Student: The target is a type II toxin-antitoxin system VapC family toxin: MSGRTLIDASVLVAAFNARDPRHAACVRAVGQAASPALTTWPVLTEAFYLLRRYRGAVSKIIALVRKGDLSVEPPPPGFLDWYEAYAATYADREVDLADASLVRLAELRGVDTILTLDRKDFSVYRIGVTGAFRILPEDAD

The starting nanobody is: EVQLVESGGGVVQPGGSLRLSCVASRITFRRNAMAWYRQTPGNQRDWLATIWFPDITFYADSVKGRFTVSRDNAKNTVYLQMNSLRPEDTALYYCRDLINGYWGQGTLVTVSS

A model of the two together, with the target as the first chain:
Amino acid sequence: MSGRTLIDASVLVAAFNARDPRHAACVRAVGQAASPALTTWPVLTEAFYLLRRYRGAVSKIIALVRKGDLSVEPPPPGFLDWYEAYAATYADREVDLADASLVRLAELRGVDTILTLDRKDFSVYRIGVTGAFRILPEDAD
Amino acid sequence: EVQLVESGGGVVQPGGSLRLSCVASRITFRRNAMAWYRQTPGNQRDWLATIWFPDITFYADSVKGRFTVSRDNAKNTVYLQMNSLRPEDTALYYCRDLINGYWGQGTLVTVSS
Repeated sequence: MSGRTLIDASVLVAAFNARDPRHAACVRAVGQAASPALTTWPVLTEAFYLLRRYRGAVSKIIALVRKGDLSVEPPPPGFLDWYEAYAATYADREVDLADASLVRLAELRGVDTILTLDRKDFSVYRIGVTGAFRILPEDAD
Repeated sequence: EVQLVESGGGVVQPGGSLRLSCVASRITFRRNAMAWYRQTPGNQRDWLATIWFPDITFYADSVKGRFTVSRDNAKNTVYLQMNSLRPEDTALYYCRDLINGYWGQGTLVTVSS
């Protein structure tokens, strides 16, 4: 009964910001996600900062977390050692801590589906050695 | 396992209203995330609306402002209130349990003069 879908800050922000040009696509992706959707504390921190000016958005996300439809997973033991090694394999880019937290969660939970608007980065990141993300929404780029 | 039964479908004139119900048997969760879909012949099921507890709702653009999803946890029931119905809303309507992935059998809505 574990969650089947990861969610990134970009989709959370767009789903709770009706003025975002990708709002409809992100709402469609969130509305169809298997419950609970999984995320991490670095992602939540980023989303809360980006939504700080949108009345009620943060409160709605808190309600989702409190009631279990959005599950915020803690970092596993040894996460920072893992992050340093993982980021080193991508010398041509800076691997964002929030992105890395989702990659590690995907690996540990055996999940490959992610809701993100950052297709360029998540199409490159590998889960474990060879795993690839299934990125939704498909047409939001 | 959760079993879902939709009801409330029927024939209605354009501009009319209907309220669909989805009753879950064998209650596993009082606060299940629930969704409504519809399907026309020859097409895939289209997502319409989702309700996450405690009434956080999401709507497809095609129905936003006309359809409202709600729940009554005491009755283990999710509703779809459909207003300002149009002929293109004619479809078989399904509810879905987003935790376990189960579908109901569907209830037919026909919008025609």

Tutor: All structures and binding effects here are computed predictions, and experiments might show something different.

Student: Numbering each chain sequentially, what does L98->I in the binder's CDR3 do?

Tutor: Predicted affinity decreases sharply. L98 makes a backbone-to-backbone hydrogen bond with target S35, while the mutant has no reliable binding pose. Isoleucine branches closer to the main chain, which may disturb the geometry of that bond. The starting sequence remains our template.

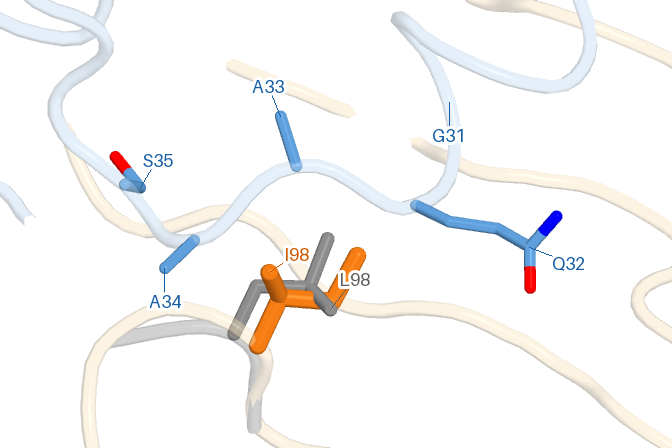
L98->I is overlaid on the template's pose near target G31 through S35, with the old side chain gray, the new one orange and the target blue. These views use one predicted model apiece and draw its polar contacts as dashes; the discussion ignores those that don't recur across predictions.

Student: What about A33->G in CDR1?

Tutor: This design ranks about the same, so the template stays. Alanine and glycine both just graze target S35 and D69, suggesting that the methyl group contributes little. Binder I56 gains a contact with target F16, without evident benefit.

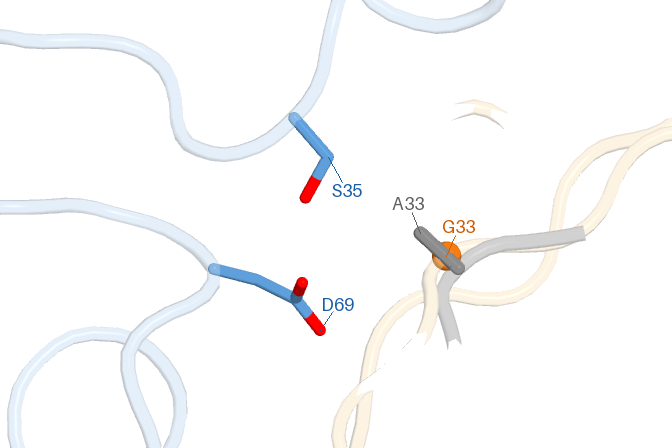
A33->G is shown beside target S35 and D69.

Student: And F29->L in CDR1 with I56->V in CDR2?

Tutor: That is a much poorer predicted binder. I56 rests against target K60 and L64, but the shorter valine reaches only L64. Binder position 29 has no lasting target contact with either side chain, though phenylalanine might support the loop internally. Either mutation could be responsible.

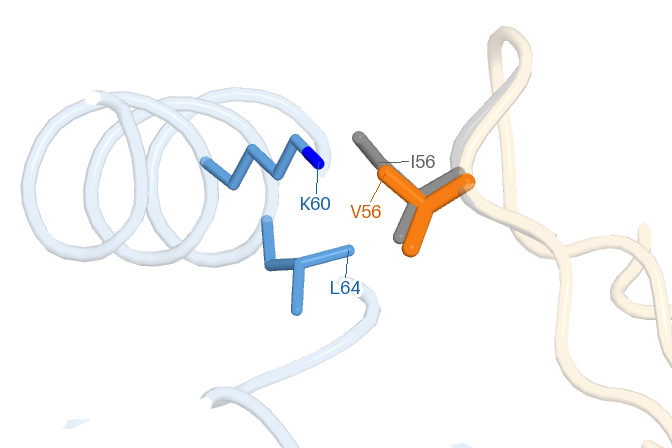
I56->V appears with target K60 and L64.

Student: How does R31->M in CDR1 fare with I99->F in CDR3?

Tutor: The design ranks far worse. In the template, R31 brushes target K67 and I99 lies against target S35; the mutant's placement is uncertain. Losing a surface charge or crowding S35 with a ring might hurt, but the two effects cannot be separated.

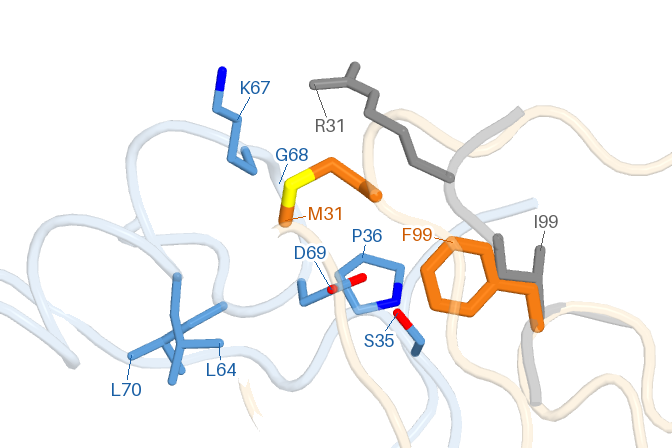
R31->M and I99->F are overlaid on the template's pose near target S35, P36, K67 and D69.

Student: What happens with Y59->F in CDR2?

Tutor: Predicted affinity is essentially unchanged, and the template keeps tyrosine. Either ring only skims target V27, so the hydroxyl appears dispensable.

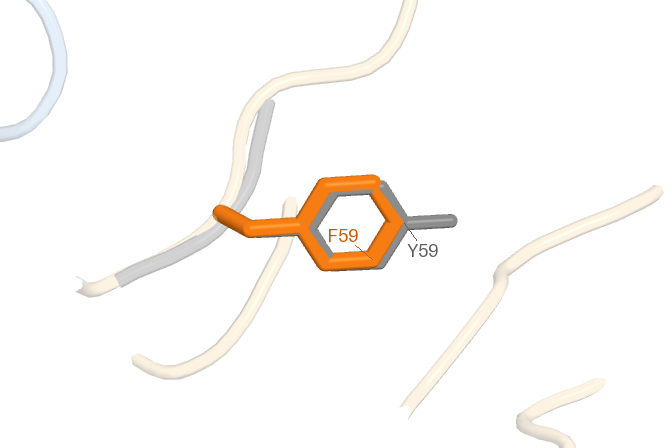
Y59->F is shown with no target residue near enough to draw.

Student: And T50->A, also in CDR2?

Tutor: The modelled interaction gets much weaker. T50 sits against target G31 and hydrogen-bonds to its backbone, whereas no dependable pose emerges with alanine. Glycine leaves the target's main chain accessible to a short polar side chain. Alanine lacks both the hydroxyl and some of the bulk, which probably explains the loss.

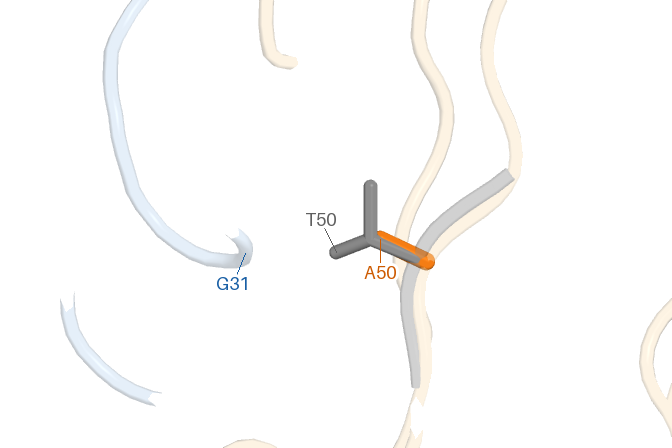
T50->A is overlaid on the template's pose beside target G31.

Student: What do F53->W and I56->P do in that loop?

Tutor: Together they decrease predicted affinity greatly. F53 leans on target K67 and hydrogen-bonds through its backbone to target D69, while I56 covers target K60 and L64. The mutant cannot be placed with confidence. Proline may distort the loop, or tryptophan may be too large.

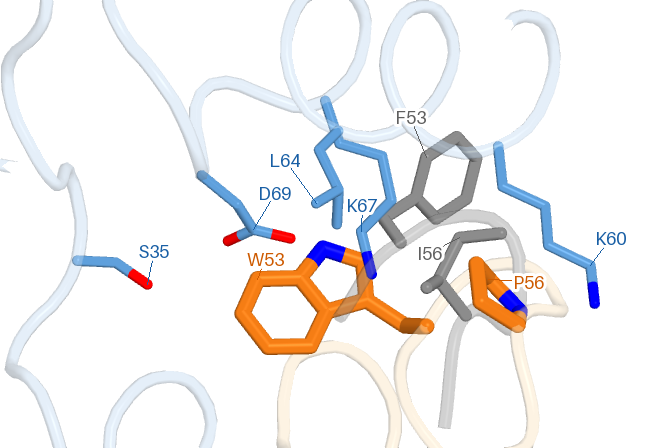
F53->W and I56->P appear with target S35, K60, L64, K67 and D69.

Student: How about Y59->W?

Tutor: It ranks worse. Tryptophan makes the same glancing contact with target V27 as tyrosine, so the contacts do not explain the decline.

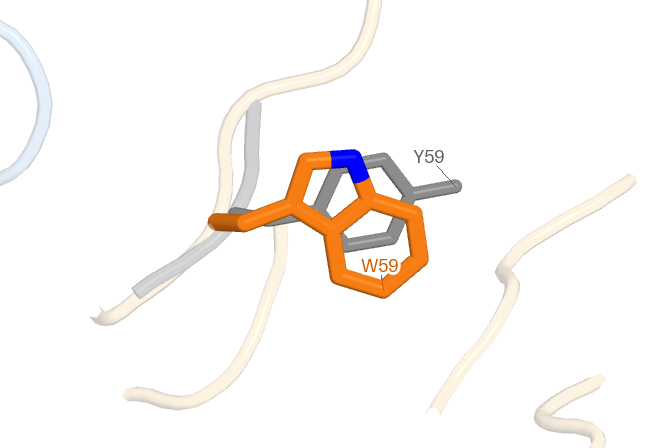
Y59->W is shown without target residues, none being close enough.

Student: What does W52->F in CDR2 give?

Tutor: Predicted affinity increases, and this design becomes the template. Phenylalanine keeps tryptophan's contacts with target V30, L64 and D69. The smaller, wholly nonpolar ring may fit more comfortably against the valine and leucine, which both lie in helices. The gain comes even though binder F53 loses its backbone hydrogen bond to D69.

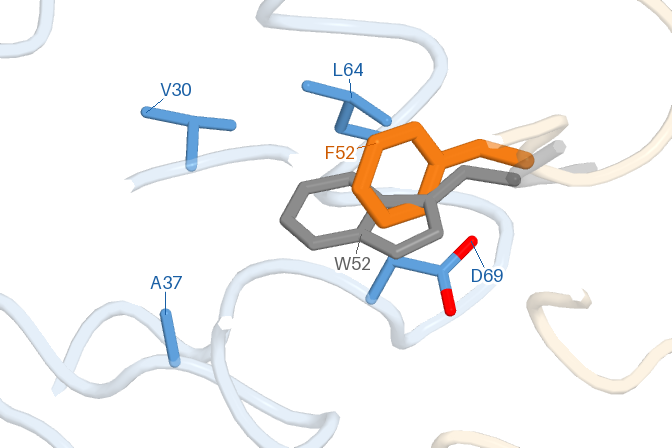
W52->F is shown among target V30, A37, L64 and D69.

Student: From there, what about F52->K with F58->R, both in CDR2?

Tutor: The modelled interaction becomes far weaker. In the template, F52 meets target V30 and L64, and F58 meets target F16, V27 and V30. The mutant has no trustworthy pose. Both mutations bring positive charge to a hydrophobic surface, where shedding water is probably costly.

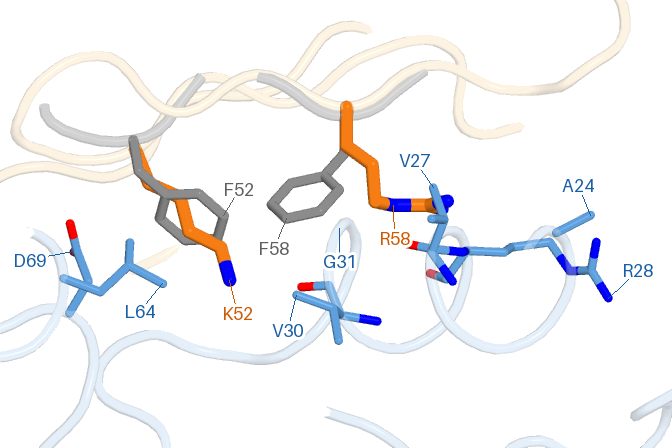
F52->K and F58->R are overlaid on the template's pose near target V27, R28, V30, L64 and D69.

Student: And F52->Y with P54->W in the same loop?

Tutor: This is a far poorer predicted binder, with no clear pose. Tyrosine adds a hydroxyl to the ring facing target V30 and L64, while tryptophan adds considerable bulk where proline makes no consistent target contact. A buried polar group, crowding or an altered loop shape could each contribute.

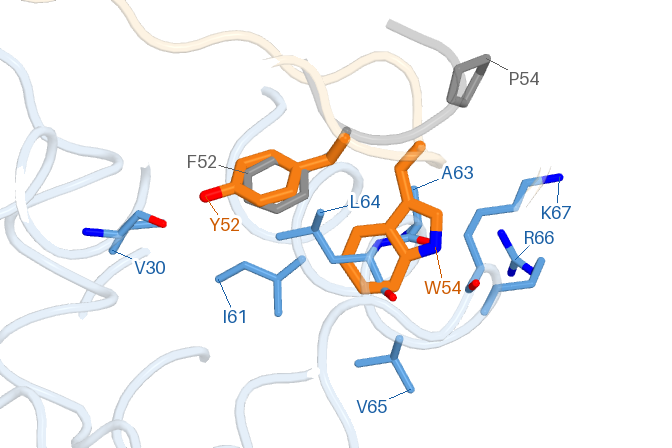
F52->Y and P54->W are overlaid on the template's pose near target V30, A63, L64 and K67.

Student: What does F52->E do alone?

Tutor: Predicted affinity decreases steeply. The ring that meets target V30, L64 and D69 is gone, and the binding geometry becomes uncertain. Glutamate likely suits neither the hydrophobic pair nor the negative D69. This single mutation supports a preference for a nonpolar ring here.

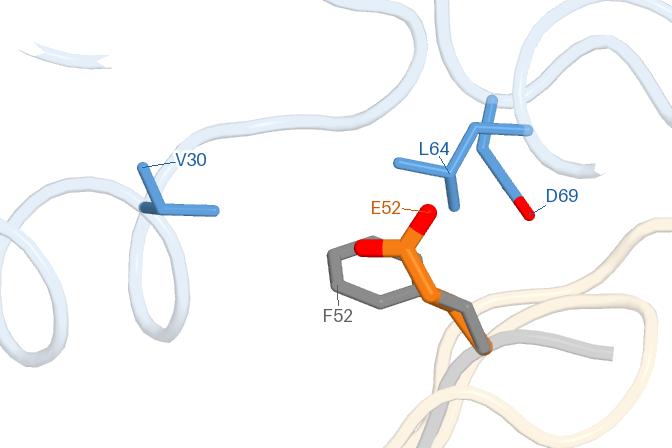
F52->E is overlaid on the template's pose beside target V30, L64 and D69.

Student: How do F58->H and Y59->N fare together?

Tutor: The design ranks much worse and lacks a reliable pose. Histidine is smaller and more polar than phenylalanine, so it may cover target F16, V27 and V30 poorly. Y59 only grazes V27, but since the earlier tryptophan mutation there hurts, asparagine cannot be assumed harmless.

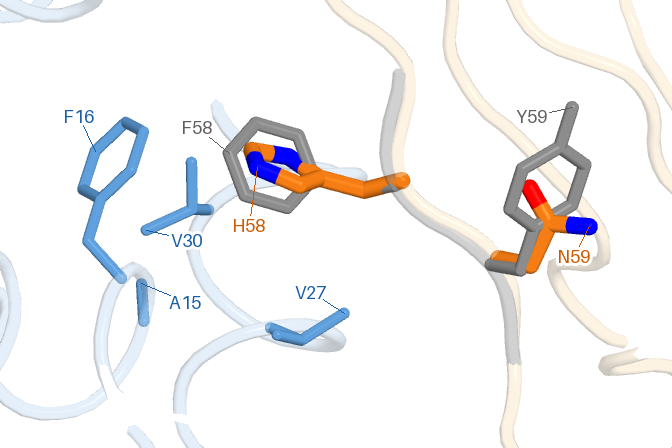
F58->H and Y59->N are overlaid on the template's pose near target A15, F16, V27 and V30.

Student: What about F53->S in CDR2 with I99->V in CDR3?

Tutor: This is a better predicted binder, and both mutations join F52 in the template. Serine gives up phenylalanine's contact with target K67 and finds no steady replacement, while valine touches target S35 more lightly than isoleucine. These reduced contacts do not account for the gain, and neither mutation can be credited alone.

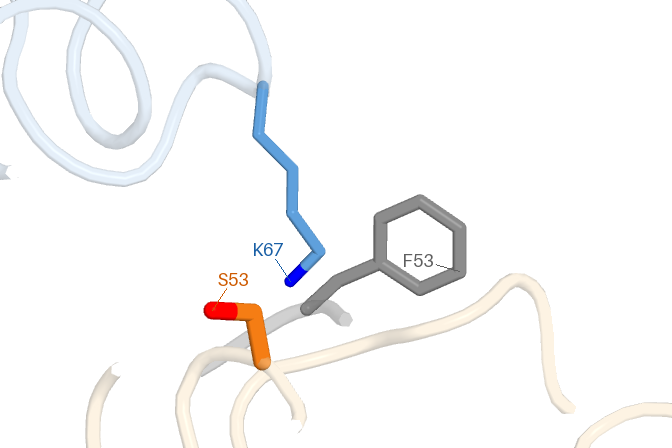
F53->S is shown beside target K67.

Student: And N32->W in CDR1 with P54->A in CDR2?

Tutor: The modelled interaction gets stronger, and the template takes both. Unlike proline, A54 nestles against target A63, L64 and K67 and forms a backbone hydrogen bond to target D69. Neighbouring binder S53 now also bonds to D69, through both backbone and side chain. Replacing proline frees a backbone NH, which plausibly helps the loop engage the aspartate. Binder position 32 has no persistent target contact before or after, although an indirect contribution from tryptophan remains possible.

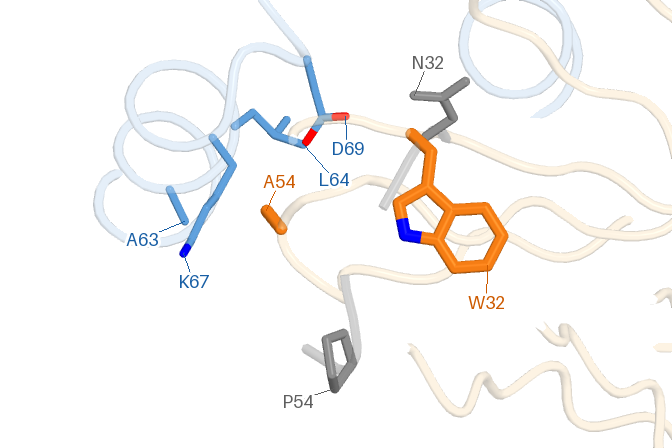
P54->A and N32->W are shown with target A63, L64, K67 and D69, with the old binder overlaid on the new pose.

Student: Which design ranks best overall?

Tutor: The one carrying N32->W, W52->F, F53->S, P54->A and I99->V. It ranks far better than the start and has a confidently predicted interface. Its sequence is: EVQLVESGGGVVQPGGSLRLSCVASRITFRRWAMAWYRQTPGNQRDWLATIFSADITFYADSVKGRFTVSRDNAKNTVYLQMNSLRPEDTALYYCRDLVNGYWGQGTLVTVSS

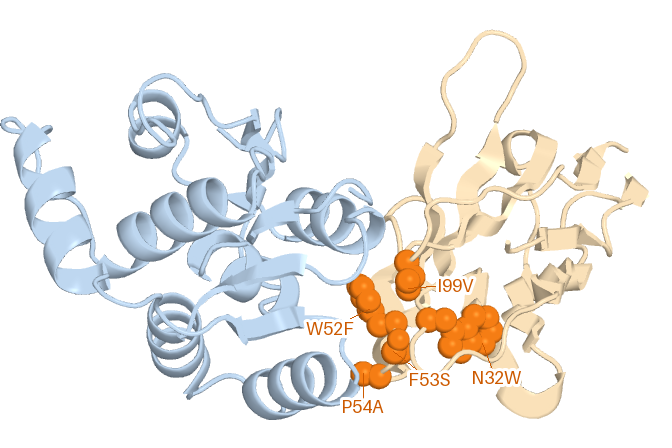
The whole final complex shows the target in pale blue and the binder in pale orange, with side chains that differ from the start as orange spheres.

Student: So what does this target want from a binder?

Tutor: The predictions favor hydrophobic cover for its helices, supplied largely by CDR2. Binder F52 lies on target V30 and L64, binder F58 on target A15, F16, V27 and V30, and binder I56 on target K60 and L64. The framework aromatics, never mutated here, extend the interface: W47 meets target V27, R28, G31 and Q32, and Y37 meets Q32.

Around that surface, they favor well-placed hydrogen bonds: threonine at binder 50 for the backbone of target G31, leucine at binder 98 for backbone pairing with target S35, and small residues at binder 53 and 54 with donors available for target D69. Support for that last pair comes only from combined mutations.

They argue against charge at binder 52, alanine at 50, isoleucine at 98 and tryptophan at 59. With less certainty, because the mutations come in pairs, they also disfavor polar or charged residues at 58, valine or proline at 56, tyrosine at 52, and added bulk at 53, 54 or 99.